Side-chain replacements in a nanobody against a Pseudomonadota transcriptional regulator

The starting design was a 119-residue nanobody (VHH) modelled against a transcriptional regulator from Pseudomonadota, possibly a single domain of that protein. All structures and binding outcomes here were computed, and none was measured experimentally.

Target sequence: MGIIKKETNVTPTFSEKPTPEEVKAARINAGLTQVQAAARFGYSLRNWQAKEDAGSNGRSLSIGEYELLLLMGNSHPTLVATHRVVTKLTNK

Starting nanobody: EVQLVESGGGVVQPGGSLRLSCAASGSISGIIFMAWYRQAPGKQRELVALITPKGKTESADSVKGRFTISRVNAKDTVYLQMNSLRPEDTALYYCYMYRIVGLRKRKYWGQGTLVTVSS

This is the structural model for those sequences.
């Protein structure tokens, strides 16, 4: 894209952190195991499991992390994400 | 507005099977997931099984391999197939829907359907 557009999405999509149930649903919808989600987001498995535990107040994903998880599952309410095409250098 | 109506509860012997149904009426847009919860006397309500719009599912460890959640895409009906029932599965089972409409979070609970597993 050659045009720089300053219309950024500075308004939060969500006004609060996700609940443990929302995190669990978003992970499952993205096709990730808890181990895979923990690794992708830089958490230990135990810390990830706490984010899906209803008794773990204050341990949830940040809003930005939740948005990324929704994008990975193609379930974000206003945004989509695609993988950048990576051209491998191969000789014939 | 969404209304959830559960059915299929009853009394069954250990080892038996039941199929719970949850019919959703009203608006069906913006669903994040549907689920079954249960609450036994004196216990907290707990998640039993969850299904996402893509049809991905997960069940609680205590029922994994025995209970299967499913959905009919042409109708907003969610099922819970319960096999190999045990006395500890006795509970009031609730259908649950979580949706986002215009960035507003909406949570819906059914009235519950009682499952009793007794010898």

The nanobody, numbered sequentially along its chain, sat mainly on the target helix spanning E21 to N29. CDR2 gathered around target I28 and N29 and formed salt bridges with target K24 and R27. F33 of CDR1 and framework L47 lay along that helix, while CDR3 reached target E16 and E22. Each step altered the parent sequence, meaning the best design up to that point.

The first step was T52W in CDR2, where threonine rested against target I28 and N29 and hydrogen-bonded to N29. Predicted binding dropped sharply. No reliable pose emerged, probably because the bulky indole could not fit where a small side chain met the helix.

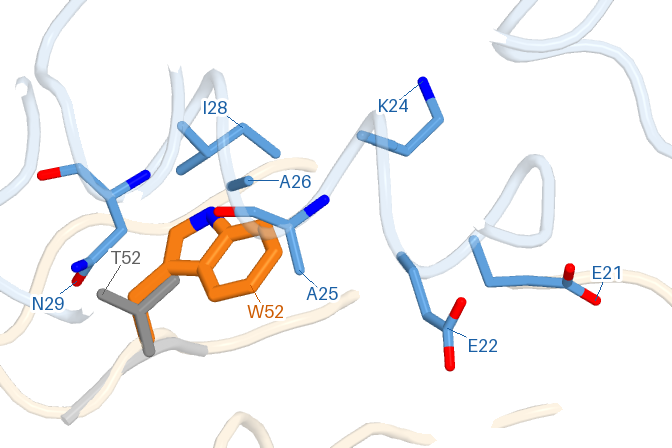
T52W laid onto the earlier pose near target A25, I28 and N29, with the old side chain gray, the new one orange and target residues blue. These views use one predicted model apiece and draw its polar contacts as dashes; some don't hold up in repeat predictions, and the text doesn't count them.

T52E replaced the same threonine with glutamate. This binder was a far weaker predicted hit than the parent sequence. It too lacked a dependable pose, suggesting that a longer, charged side chain was also a poor substitute for threonine's compact shape and hydroxyl.

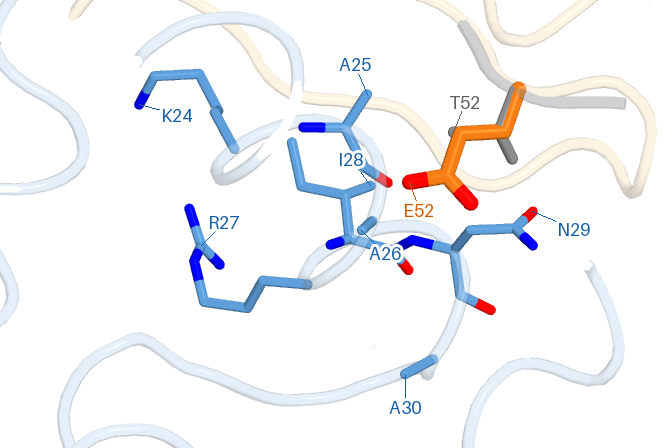
T52E laid onto the earlier pose near target A25, I28 and N29.

K54Q changed a CDR2 lysine that leaned on target N29 and hydrogen-bonded to the backbone of target G73. Put simply, the nanobody was expected to stick about as tightly as before. Glutamine only grazed target N29, G73 and N74, so the lysine's charge and hydrogen bond seemed dispensable.

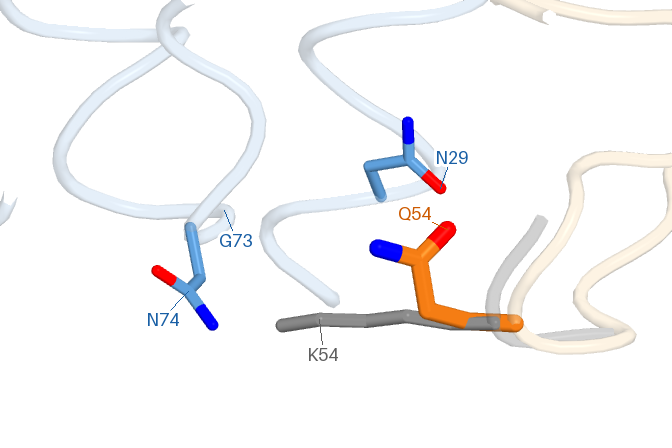
K54Q beside target N29, G73 and N74.

L103G removed a CDR3 leucine that just brushed target T13. Modelled engagement persisted essentially unchanged. Glycine made no lasting contact, and the leucine had apparently contributed little in this design.

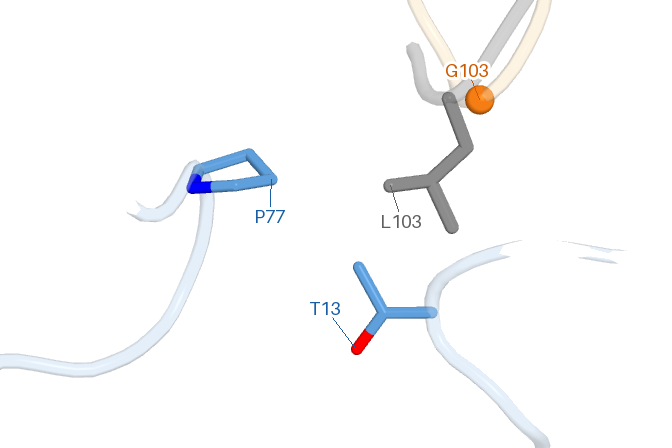
L103G near target T13 and P77.

I32Q+P53G replaced a CDR1 isoleucine with no stable target contact and a CDR2 proline that skimmed target N29. The prediction placed this pair above the parent sequence, and both replacements were carried forward. Q32 hydrogen-bonded to the side chain and backbone of target S75, and the backbones of binder G53 and K54 bonded to target N29. Glutamine supplies polar groups that isoleucine lacks, while glycine has the backbone NH and flexibility missing from proline. Either could have helped, but they were not tested separately.

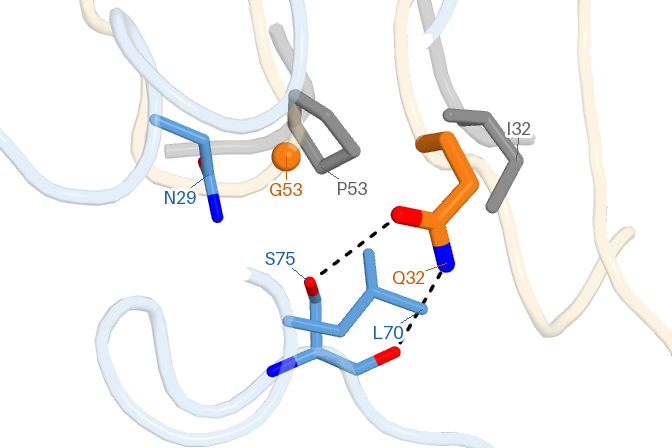
I32Q+P53G with target N29, L70 and S75.

L50I+K54F altered two CDR2 residues: the leucine now lay against target I28, and the lysine bonded to target N29 and G73. Binding fell, according to the model. I50 still met target I28 and F54 rested on target N29 and S75, but the hydrogen bonds from binder positions 32, 53 and 54 disappeared. The ring may have disturbed this polar patch, although the branched isoleucine could share the blame.

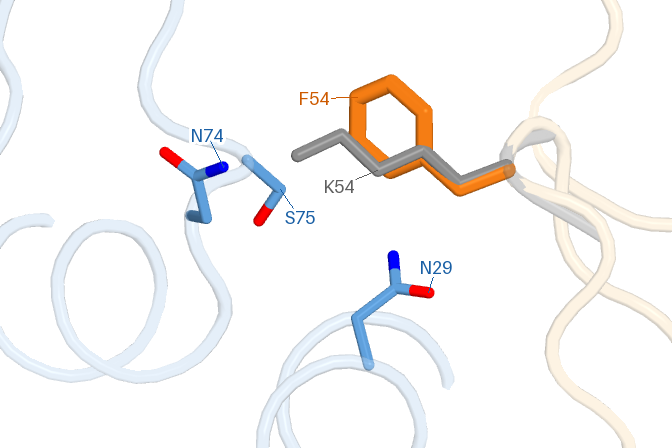
K54F near target N29, N74 and S75, with the old binder laid onto the new pose.

T57M+Y98R changed a CDR2 threonine at the fringe of target I28 and a CDR3 tyrosine that contacted target E22 and hydrogen-bonded to target Y66. The resulting binder was a comparable predicted hit, and the parent sequence stayed. M57 remained peripheral, and R98 formed a salt bridge with target E22. Binder Q32 switched from target S75 to Y66, so gains and losses may have cancelled.

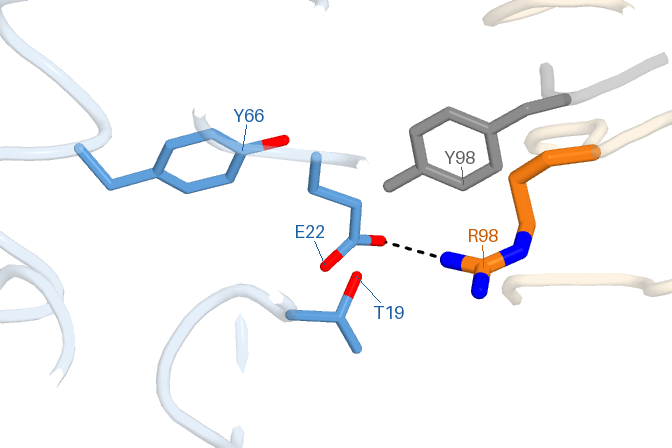
Y98R with target T19, E22 and Y66.

T52D+K107H replaced the threonine at target I28 and N29 along with a CDR3 lysine that formed a salt bridge with target E22. The nanobody was predicted to stick much less tightly. The model could not place it with confidence. Aspartate plausibly failed as glutamate had, by bringing charge into a snug site, though a mostly neutral histidine would also weaken the pairing with target E22.

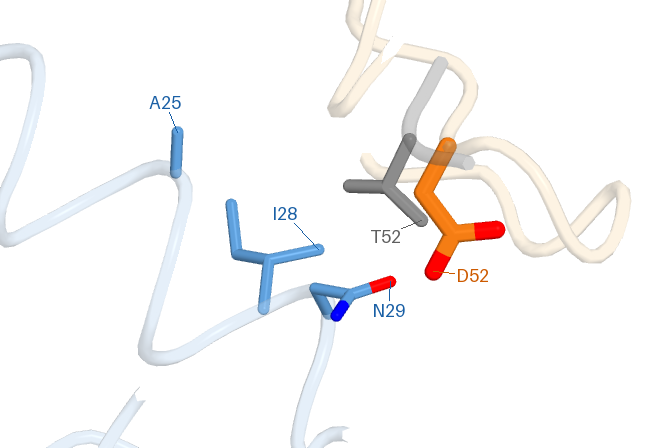
T52D beside target A25, I28 and N29.

F33H+Y96V altered the CDR1 phenylalanine lying on target E21 and A25 and a CDR3 tyrosine in marginal contact with target E21. Computed engagement waned. H33 met target E22 and A25, V96 had no persistent contact, and hydrogen bonds from binder Q32 and G53 were lost. A smaller, more polar ring may have covered the helix less well, but the effect of valine could not be separated out.

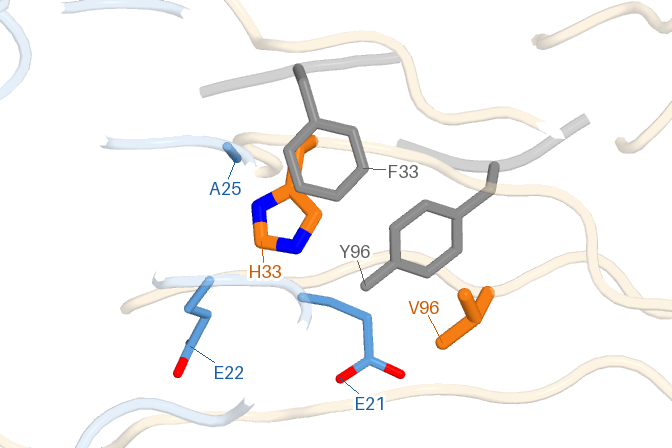
F33H+Y96V near target E21, E22 and A25.

L50Y+K107W put large aromatics in place of the leucine on target I28 and the lysine paired with target E22. The calculation ranked this variant far below the parent sequence. No trustworthy pose was found. Crowding at position 50, loss of the positive charge at 107, or both could have been responsible.

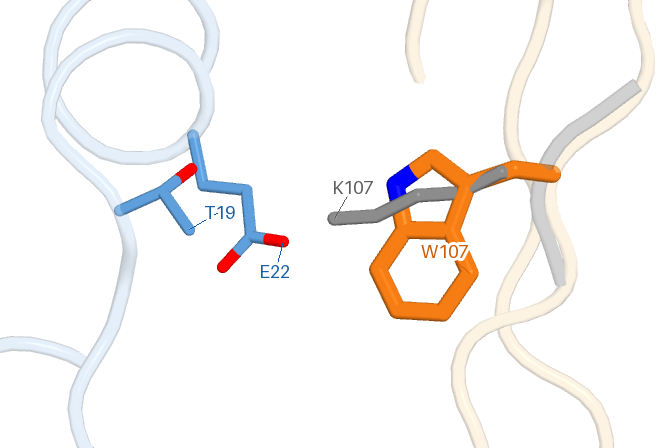
K107W laid onto the earlier pose near target T19 and E22.

L103Y returned to the CDR3 leucine, which in the current parent sequence lay against target P12, T13 and F14. Predicted binding rose, and the replacement was kept. Tyrosine held those contacts, extended to target H76, P77 and T78, and hydrogen-bonded to target E67 and T78. Its ring seemed to bridge two target loops while its hydroxyl reached polar partners. A position that had tolerated glycine thus still had something to offer.

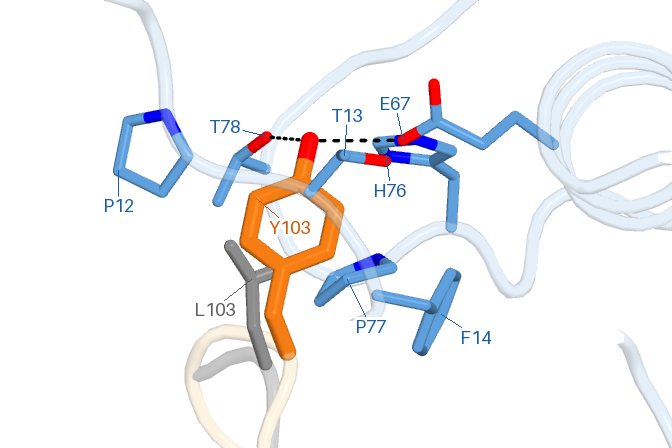
L103Y among target P12, T13, F14, E67, H76, P77 and T78.

Y103T+K107D replaced that loop-bridging tyrosine and the lysine paired with target E22. This binder was a much weaker hit in the model. T103 reached only target T13, and D107 made no sustained contact. Threonine was probably too short to span the loops, and aspartate would be expected to repel target E22.

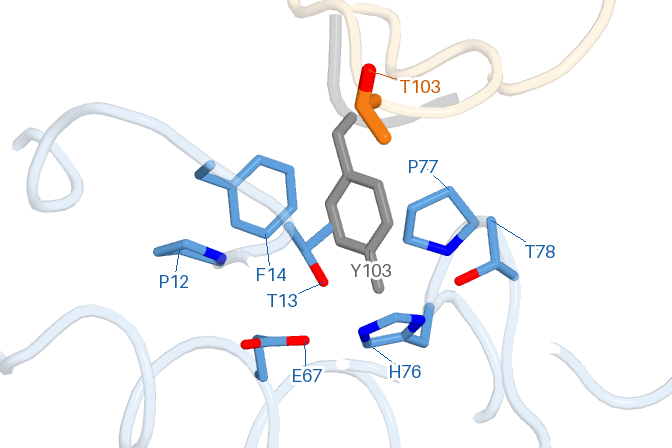
Y103T with target P12, T13, F14, E67, H76, P77 and T78.

K56L+K107R changed a CDR2 lysine lying across target I28, N29 and G31, together with the lysine paired with target E22. The nanobody was expected to stick more tightly, and this variant became the parent sequence. L56 covered target I28 and N29, and R107 preserved the salt bridge, while binder G53 lost its bond to target N29. Leucine may have suited the nonpolar I28, or arginine's broad charged group may have held E22 better; the contacts did not distinguish the two.

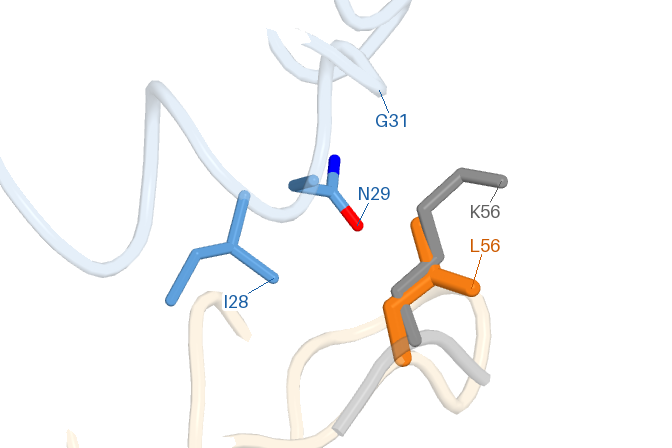
K56L beside target I28, N29 and G31.

E58P replaced the CDR2 glutamate that formed salt bridges with target K24 and R27 and touched target I28. Modelled engagement weakened. Proline kept only the I28 contact, and binder L50 and L56 lost contact with target K24 and N29, respectively. The missing charge was a likely cause, though proline could also have strained the backbone.

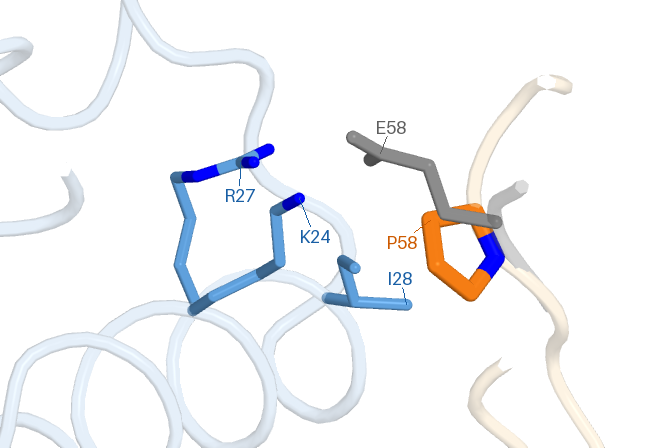
E58P with target K24, R27 and I28.

L56K+K105P restored lysine in place of the leucine on target I28 and N29, and replaced a CDR3 lysine that touched target F14, bonded to the backbone of target E16 and paired with target E22. The prediction put it level with the parent sequence, which was retained. K56 regained target G31, while P105 hardly reached target E16. Unless the two effects offset each other, neither L56 nor K105 was essential, perhaps because binder R107 still held target E22.

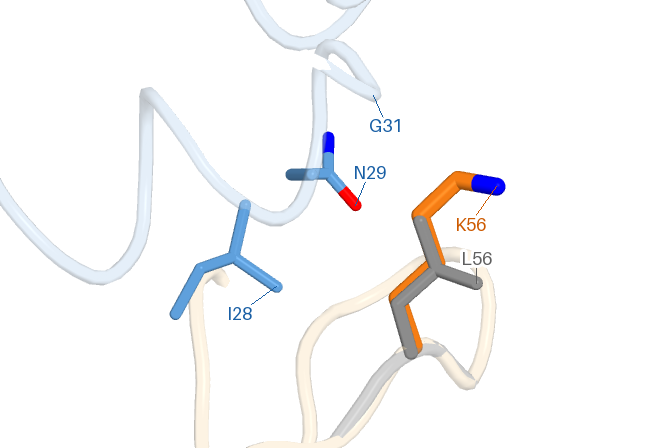
L56K beside target I28, N29 and G31.

K54R replaced the CDR2 lysine that bonded to target N29 and the backbone of target G73. Binding held steady in the model, and the replacement was not adopted. Arginine kept those interactions and added a bond to the target N29 backbone. As with glutamine, the choice of polar side chain here seemed to matter little.

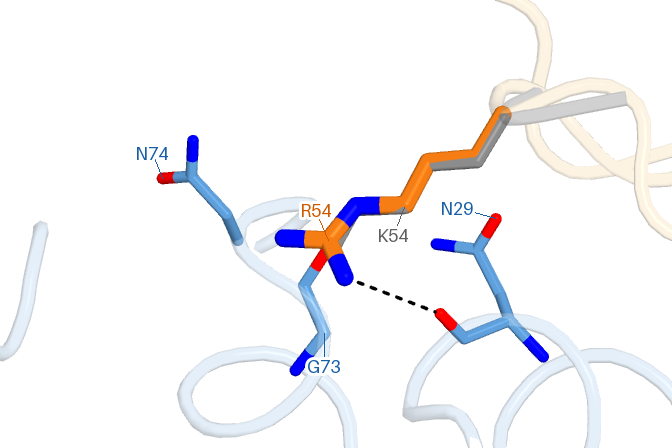
K54R with target N29, G73 and N74.

The best design overall carried I32Q+P53G+K56L+L103Y+K107R. It had a confidently modelled interface and was predicted to bind far better than the starting nanobody.

Final sequence: EVQLVESGGGVVQPGGSLRLSCAASGSISGIQFMAWYRQAPGKQRELVALITGKGLTESADSVKGRFTISRVNAKDTVYLQMNSLRPEDTALYYCYMYRIVGYRKRRYWGQGTLVTVSS

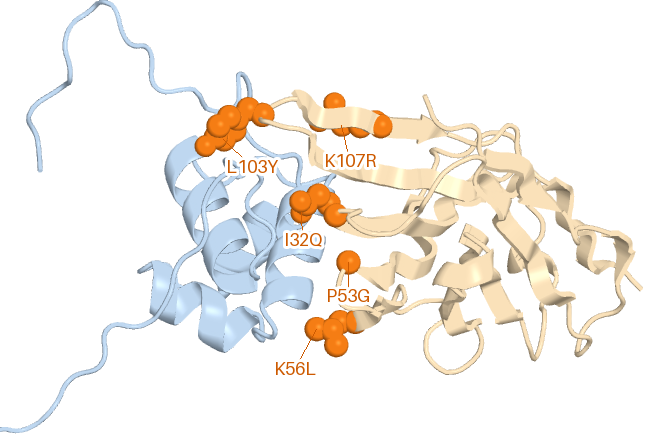
The final complex, with the target pale blue, the binder pale orange and side chains that differ from the start as orange spheres.

The predictions favored a binder that gripped the target's E21 to N29 helix and also reached the neighbouring loops. The clearest preferences, each supported by single replacements, were for compact threonine at binder position 52 against target I28 and N29, glutamate at 58 facing target K24 and R27, and tyrosine at 103 between target P12 to F14 and H76 to T78. Paired replacements more tentatively favored glutamine at 32 near target S75, glycine at 53, phenylalanine at 33 and leucine at 50 on the helix, and a positive residue at 107 for target E22. Position 54 accepted long polar side chains, and 56 accepted leucine or lysine.

The predictions argued most strongly against bulk or negative charge at binder position 52, and also against proline at 58. With less certainty, they disfavored aromatics at 50 and 54, histidine at 33, and any loss of positive charge at 107.